Designing a minibinder against an N-acetyltransferase

The target is an N-acetyltransferase from Microbacteriaceae: MTTDSATTGPTPDSAQTTAATTSAALPVFRHEPALSRYTLRIGEETVGLADYETEGSRVLFTHVEIDPAHRGEGLAGTLVEQALDDVRTRTELTVVPVCPYVVTWIDNHAEYQDLLTRGR

The starting minibinder: PSKRLREYEEYIPKAKKQTRVATALMKKQGKSDAEIEAYKEQFAGMNPAEHLKMIEEFFKEYEKNN

Predicted structure:
Amino acid sequence: MTTDSATTGPTPDSAQTTAATTSAALPVFRHEPALSRYTLRIGEETVGLADYETEGSRVLFTHVEIDPAHRGEGLAGTLVEQALDDVRTRTELTVVPVCPYVVTWIDNHAEYQDLLTRGR
Amino acid sequence: PSKRLREYEEYIPKAKKQTRVATALMKKQGKSDAEIEAYKEQFAGMNPAEHLKMIEEFFKEYEKNN
């Protein structure tokens, strides 16, 4: 029994690379005001969302959800950062972080803490 | 109106404390940044009542082991 197993063409990684690492699909941030949420999408798949409620001059971030298959990749932080940037630039609302993820994220990012007190 | 804020008033401090304690413990255990981030993301969408039950169980186990 002989096999010339070693010498065939490209490595198996070539096929896997073409299927698994199509890294062109960066997360695309969207504000969906009719649904009162922000999303991150990779292709047509929504991989993260941040729900909010507006009360008077305040925006409350109540819920953040990341697709389990994409957890640990930093998507929640990216989503929160971009959502807070949108609130800062497009509105004069004060941010109320109800979701614990958003609470701790802002605690660790000093440059976003003025959103909790602006307008005072 | 402020009913949503009042409903969360007692929840937010407890959840914040649990996150701080849990992530500090994970760092001491050598967990990676990715693992710690996945942990925080896992609970970011949890119903507050359900999350409070998990928080109580967390501290029950934490006190037993520490």
């Amino acid at each position: 029994m002989t096999t010339d197993s070693a010498t065939t063409g490209p490595t198996p990684d070539s096929a896997q690379t073409t299927a698994a690492t199509t890294s062109a699909a960066l997360p695309v941030f969207r504000h969906e005001p009719a649904l009162s949420r922000y999303t991150l999408r990779i292709g047509e798949e929504t991989v993260g969302l941040a729900d909010y409620e507006t009360e008077g001059s305040r925006v409350l971030f109540t819920h953040v959800e990341i697709d389990p298959a994409h957890r640990g990749e930093g998507l929640a932080g990216t989503l929160v950062e971009q959502a807070l940037d949108d609130v800062r630039t497009r509105t004069e609302l004060t941010v109320v972080p109800v979701c614990p993820y958003v609470v701790t994220w802002i605690d660790n990012h000093a440059e976003y803490q003025d959103l909790l007190t602006r307008g005072r | 109106p402020s009913k949503r804020l009042r409903e969360y008033e007692e929840y937010i401090p407890k959840a914040k404390k649990q996150t701080r304690v849990a992530t500090a413990l994970m760092k001491k255990q050598g967990k990676s940044d990715a693992e710690i981030e996945a942990y925080k993301e896992q609970f970011a969408g949890m119903n507050p009542a359900e999350h409070l039950k998990m928080i109580e169980e967390f501290f029950k186990e934490y006190e037993k082991n520490n």

Nothing here has been measured: every structure and every effect on binding is a computed prediction.

Trial 1. Suppose Lys40, in the binder's second helix, is changed to Phe. Is binding predicted to drop?

Result: Yes, it is predicted to drop. Lys40 rests against the target's Tyr101, whereas Phe lies against Thr104. The binder shifts, and its first helix trades contacts with target Val98, Pro100 and Val103 for others nearby, apparently a poor exchange. The starting design remains the current lead.

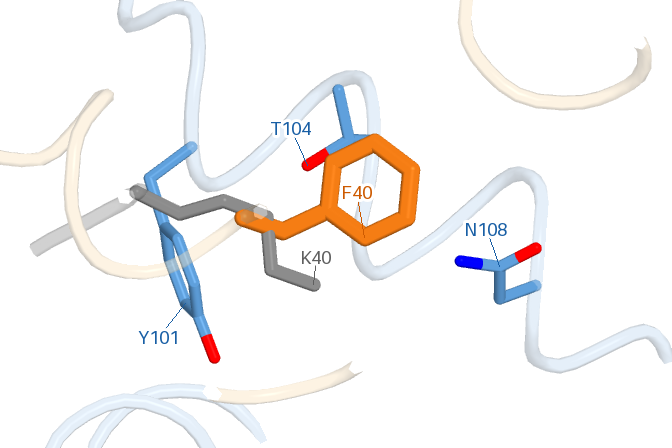
Lys40 to Phe, with the old side chain in gray, the new one in orange, and target Tyr101, Thr104 and Asn108 in blue. The close-ups each come from a single predicted structure, whose polar contacts are dashed; a bond that most other predictions lack is treated as absent in the text.

Trial 2. What is the binding outcome of pairing Glu37 to Asp with Lys40 to Phe in the binder's second helix?

Result: A predicted reduction. Glu37 touches target Gly72 and hydrogen-bonds to Tyr101, and the shorter Asp may not reach them. The variant cannot be placed reliably on the target, however, so its contacts offer no explanation. Neither substitution is kept.

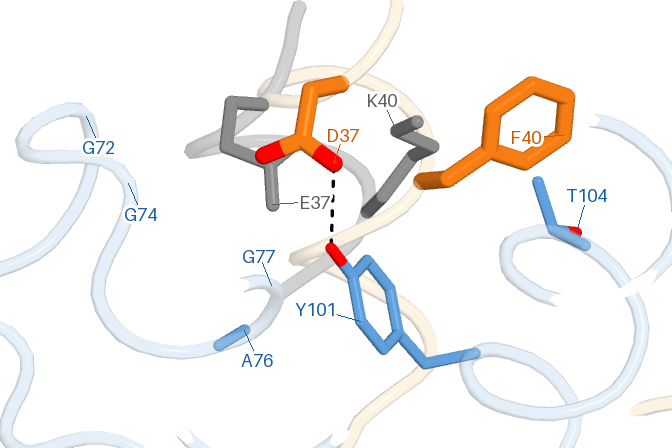
Glu37 to Asp and Lys40 to Phe, near target Gly72, Tyr101 and Thr104.

Trial 3. In which direction does Ala44 to Val, in the loop after the binder's second helix, push binding?

Result: Upward, in the prediction. Ala44 touches target Val64 and Tyr101, while Val reaches Glu65, Ile66 and Tyr101. The binder also resettles, bringing its Phe43 against target Pro100, Tyr101 and Thr104 at the cost of some first-helix contacts. A modestly larger hydrophobic side chain probably fills this spot better. This design becomes the current lead.

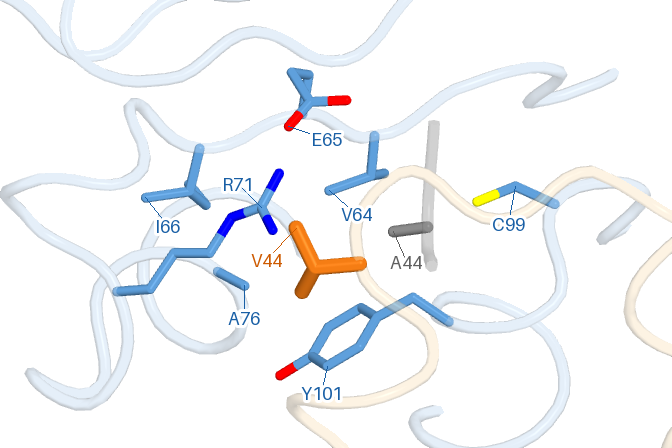
Ala44 to Val, among target Val64, Glu65, Ile66 and Tyr101.

Trial 4. How would you describe the impact of Asn47 to Met, in that same loop, together with His51 to Leu in the binder's third helix?

Result: Strongly negative, by prediction. His51 sits against target Pro100, which Asn47 only grazes. Rings often stack well on proline, so losing one may matter, but the substitutions come together and the variant has no dependable placement to inspect. Both are dropped.

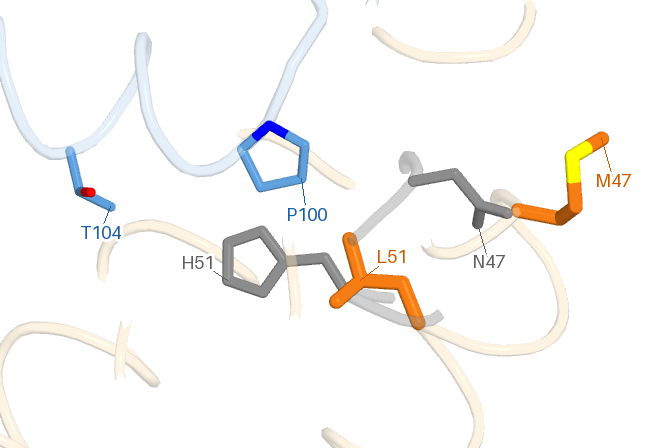
Asn47 to Met and His51 to Leu, near target Pro100 and Thr104.

Trial 5. Assume the binder takes Lys17 to Leu in its first helix and Val44 to Ala in the loop. Is binding predicted to drop?

Result: Yes, a drop is predicted. Position 17 makes no lasting target contact as either residue. Ala44 returns to target Val64, with a backbone hydrogen bond, but gives up Glu65, Ile66 and Tyr101, and the binder shifts. Undoing the gain from trial 3 is the likeliest cause, although Leu17 is not tested alone. The current lead keeps Lys17 and Val44.

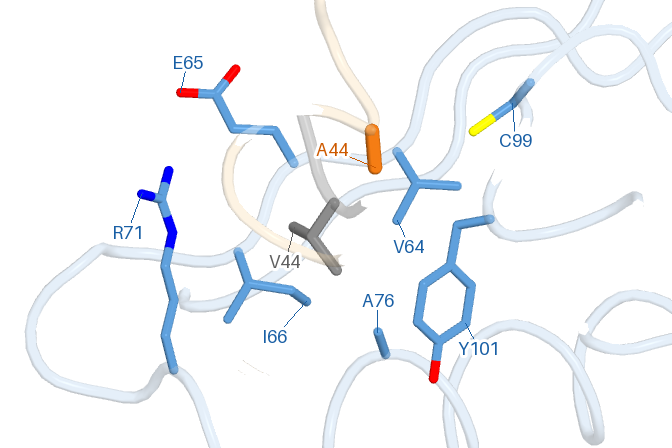
Val44 to Ala, among target Val64, Glu65, Ile66 and Tyr101.

Trial 6. What is the binding outcome of Arg4 to Trp, near the start of the binder's first helix?

Result: A reduction in predicted binding. Arg4 forms a salt bridge with target Glu53, which Trp hardly reaches. A neutral ring cannot replace that charge pairing, which probably explains the loss. Arg4 stays.

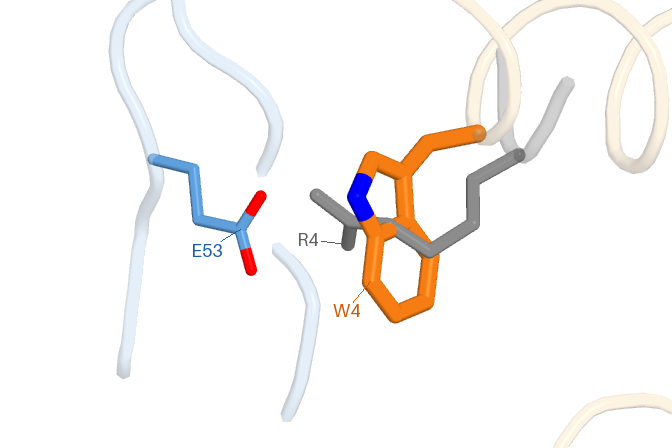
Arg4 to Trp, beside target Glu53.

Trial 7. In which direction do Lys16 to Arg and His51 to Phe, in the binder's first and third helices, push binding?

Result: Upward, as modelled. Lys16 merely leans on target Asp107, whereas Arg forms a salt bridge with it and also touches Val103. Phe51 keeps the contact with target Pro100, now through a more hydrophobic ring. Farther away, binder Ser2 and Leu5 engage target Glu55, and binder Glu9 pairs with target Arg58. Either substitution could be responsible, and both enter the current lead.

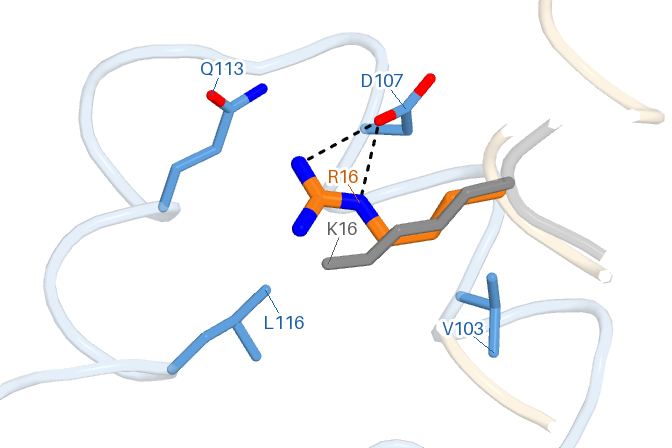
Lys16 to Arg, near target Val103, Asp107, Gln113 and Leu116.

Trial 8. How would you describe the impact of Asn47 to Ser in the binder's loop?

Result: Negative, the prediction suggests. Both side chains only brush target Pro100, and binder Tyr11 even gains packing and a hydrogen bond with target Val98. The contacts do not explain the decline. Asn47 is retained.

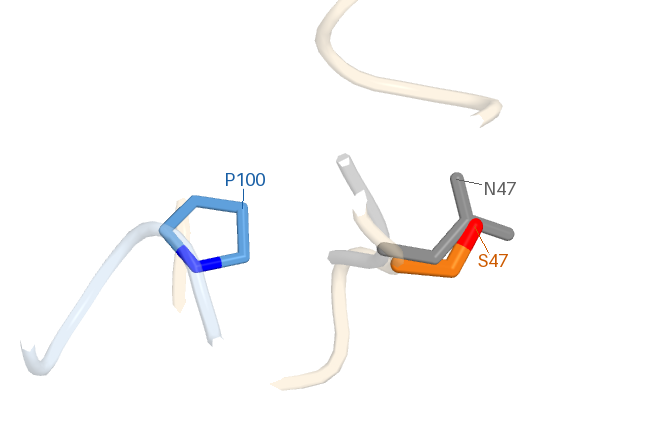
Asn47 to Ser, near target Pro100.

Trial 9. Suppose Glu41 to Val, in the binder's second helix, is combined with Val44 to Tyr. Is binding predicted to drop?

Result: Yes, it is predicted to drop sharply. Glu41 skims target Gly72 and Tyr101, while Val41 meets Arg71. Tyr44 loses target Glu65 but spreads across Val64, Ile66, Arg71, Ala76 and Tyr101, so broader contact is no guarantee of a better design. The ring may be too bulky, or removing an acid near target Arg71 may be costly. The current lead is unchanged.

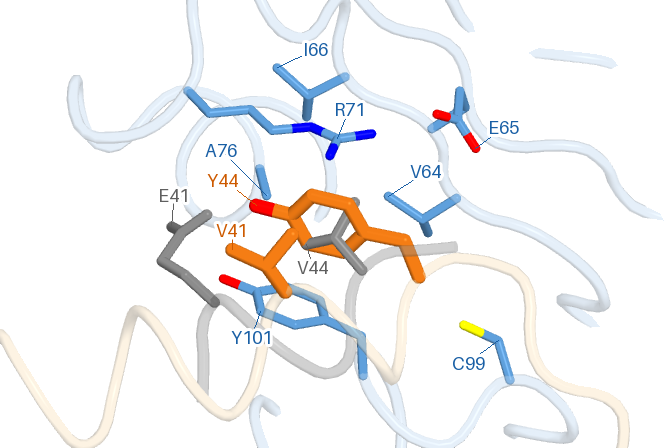
Glu41 to Val and Val44 to Tyr, among target Val64, Ile66, Arg71, Ala76 and Tyr101.

Trial 10. What is the binding outcome of Ser2 to Asn, near the binder's N terminus, plus Gly45 to Ile in the loop?

Result: A large predicted reduction. Ser2 hydrogen-bonds to target Glu55, and Gly45 bonds backbone to backbone with target Val64. Such a close approach may leave no room for a branched Ile. That remains a guess, since two positions change and the variant's position on the target is uncertain. Neither substitution goes forward.

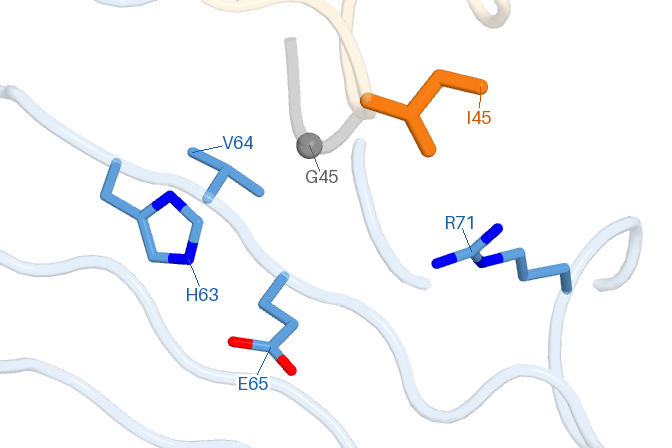
Gly45 to Ile, near target His63, Val64, Glu65 and Arg71.

Trial 11. In which direction does Lys40 to Phe push binding when made in the current lead?

Result: Upward, according to the prediction. Here Lys40 only grazes target Tyr101 and Asn108, and Phe settles against Thr104. Binder Arg16 gains target Leu116 and binder Val44 gains target Val64, though the binder's Phe43 and Pro48 lose contacts. The same substitution fares worse in trial 1, where Lys40 has a firmer contact to lose and the binder shifts. The intervening substitutions seem to have made the exchange worthwhile, and Phe40 joins the current lead.

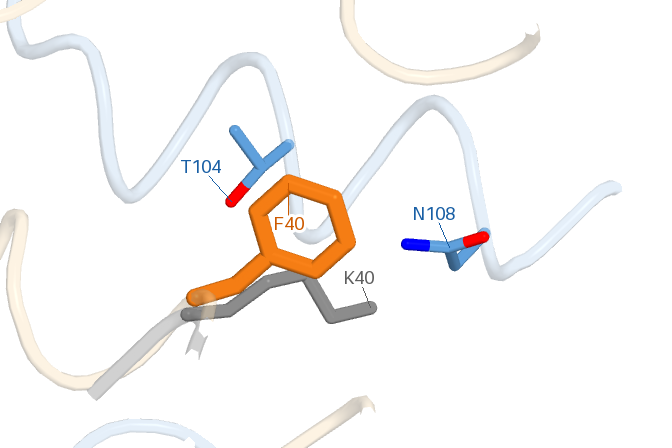
Lys40 to Phe, beside target Thr104 and Asn108.

Trial 12. How would you describe the impact of Thr23 to Lys, in the binder's first helix, along with Asn47 to Ser?

Result: Negligible, as computed. Thr23 scarcely reaches target Asn108, while the longer Lys lies against it and forms a hydrogen bond. Position 47 stays at the fringe of target Pro100. A bond from a flexible side chain may be worth little, or the substitutions may offset each other. Neither is adopted.

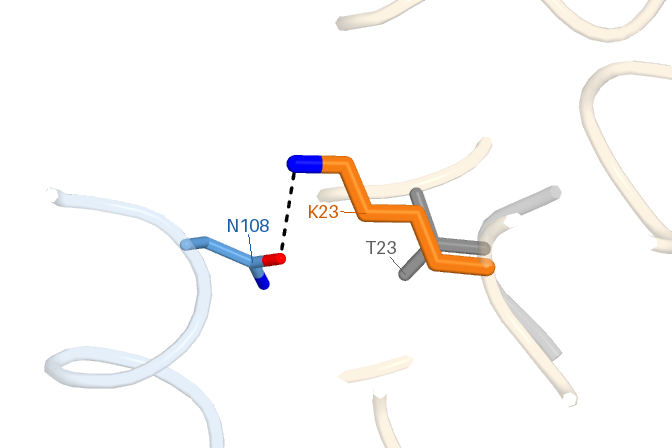
Thr23 to Lys, beside target Asn108.

Trial 13. Assume Gln18 to Phe and Met54 to Tyr are introduced in the binder's first and third helices. Is binding predicted to drop?

Result: No, it is predicted to rise. Neither position holds a steady contact with the target before or after, so the effect is presumably indirect, perhaps through how the binder's helices fit together. Binder Tyr11 gains packing and a hydrogen bond with target Val98, and binder Ala15 meets target Val103, while some contacts with target Val96 and a salt bridge to Arg58 go. The pair enters the current lead, with the credit unresolved.

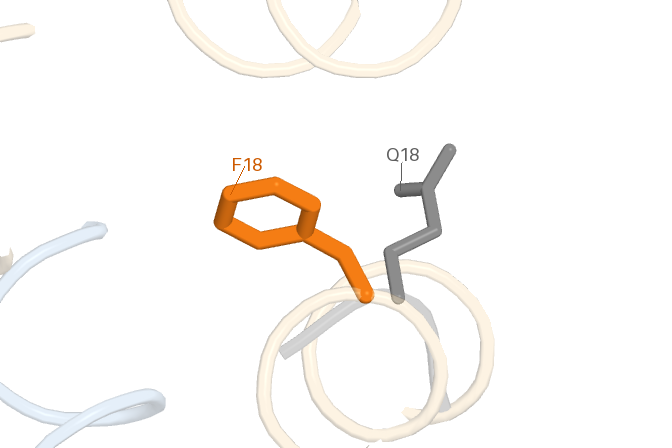
Gln18 to Phe, with no target residue close enough to draw.

Trial 14. What is the binding outcome of Arg20 to Lys in the binder's first helix?

Result: No meaningful predicted shift. Lys preserves the salt bridge to target Asp107 and also rests against that residue. Either positive side chain seems to serve here, and the current lead keeps Arg20.

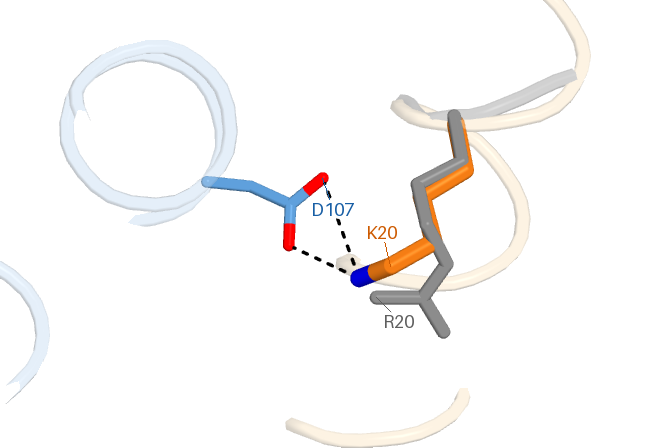
Arg20 to Lys, beside target Asp107.

Trial 15. In which direction does Arg16 to Trp, one turn earlier in that helix, push binding?

Result: Steeply downward, in the prediction. Arg16 lies against target Val103, forms a salt bridge with Asp107 and hydrogen-bonds to Gln113. Trp gives up all of this and touches only target Leu116, and binder Arg4 loses its salt bridge to target Glu55. The site appears to suit a long side chain with a charged tip. Arg16 stays.

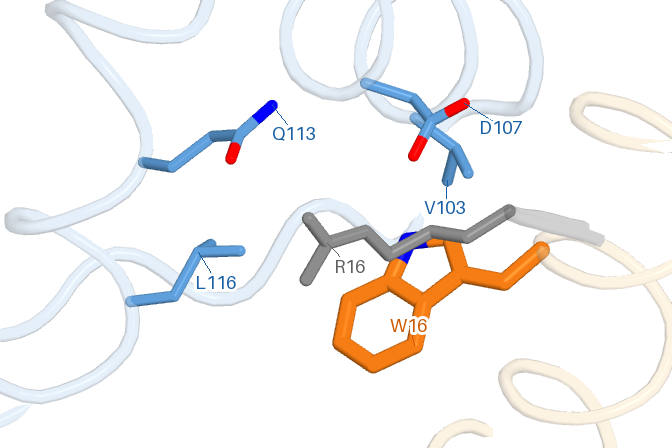
Arg16 to Trp, near target Val103, Asp107, Gln113 and Leu116.

Trial 16. How would you describe the impact of Tyr11 to Leu in the binder's first helix?

Result: Strongly negative, as modelled. Tyr11 rests on target Val98 and hydrogen-bonds to its backbone. Leu has no hydroxyl to make that bond and touches target Pro100 instead, while contacts rearrange along the helix. Tyrosine's reach and polar tip probably help hold this helix in place, and Tyr11 is retained.

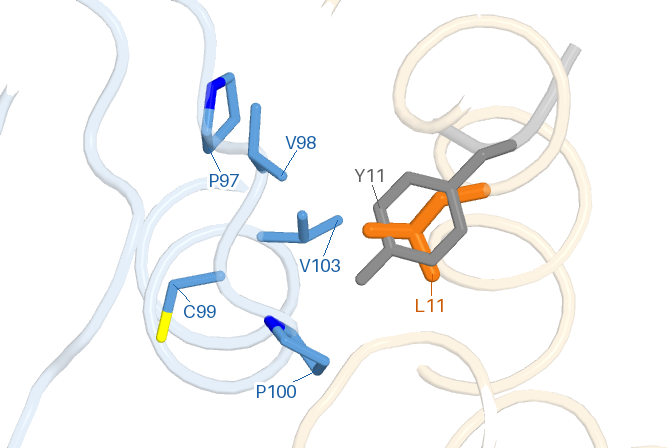
Tyr11 to Leu, near target Pro97, Val98 and Pro100.

Trial 17. Suppose Asn47 to Ser is made alone in the loop of the current lead. Is binding predicted to drop?

Result: No, it is predicted to stay level. Either residue makes only glancing contact with target Pro100. Ser is unfavorable in trial 8 and neutral here, a difference these contacts do not account for. The current lead keeps Asn47.

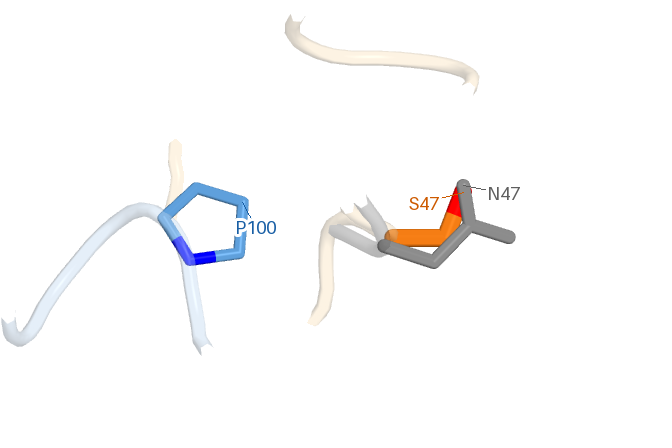
Asn47 to Ser, beside target Pro100.

Trial 18. What is the binding outcome of Arg16 to Leu with Phe40 to Pro, in the binder's first and second helices?

Result: A predicted reduction. Leu16 holds on to target Val103 but loses Asp107 and Gln113. Pro40 touches target Tyr101 and Trp105 as well as Thr104, though proline tends to strain a helix. The lost polar contacts would fit trial 15, but either substitution may contribute. Both are set aside.

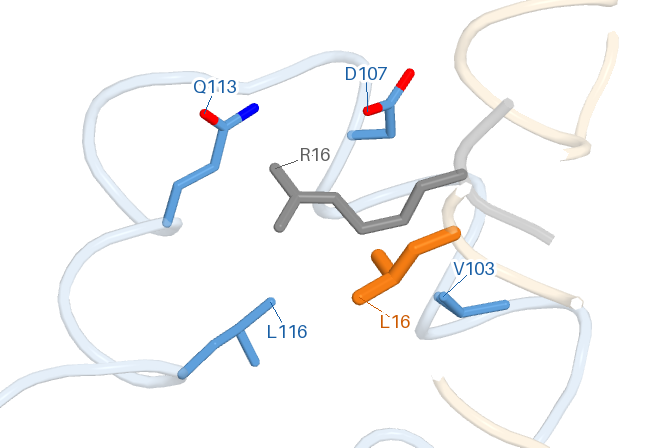
Arg16 to Leu, near target Val103, Asp107, Gln113 and Leu116.

The best design overall comes from trial 13 and carries Lys16 to Arg, Gln18 to Phe, Lys40 to Phe, Ala44 to Val, His51 to Phe and Met54 to Tyr. It is predicted to bind far better than the starting design, with a confidently modelled interface.

Its sequence: PSKRLREYEEYIPKARKFTRVATALMKKQGKSDAEIEAYFEQFVGMNPAEFLKYIEEFFKEYEKNN

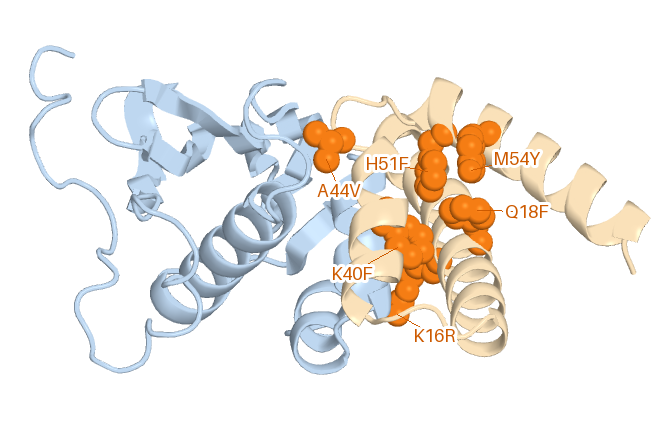
The final complex, with the target in pale blue, the binder in pale orange and side chains that differ from the start as orange spheres.

The predictions favor a binder whose first helix pairs positive charges with the target's acids at both ends of the site: Arg4 with target Glu53 and Glu55, and Arg16 plus either Arg or Lys at 20 with target Asp107. Between them, binder Tyr8, Tyr11, Ile12 and Ala15 cover the target's hydrophobic surface from Val96 to Val103, and Tyr11 adds a hydrogen bond to the target backbone.

In the binder's loop, they favor a medium-sized Val44 against target Val64, Ile66 and Tyr101, beside a Gly45 that bonds backbone to backbone. Binder Phe51 and Phe40 cover target Pro100 and Thr104, although Phe51 is never tested alone and Phe40 helps only after other substitutions are in place. The aromatic pair at binder positions 18 and 54 appears to help from outside the interface.

The predictions argue against removing the charge at binder position 4 or 16 and against replacing Tyr11 with Leu. On the less certain evidence of paired substitutions, they also disfavor Tyr at 44, Ile at 45 and Leu at 51. Extra contacts alone are a poor guide to what this target is predicted to prefer.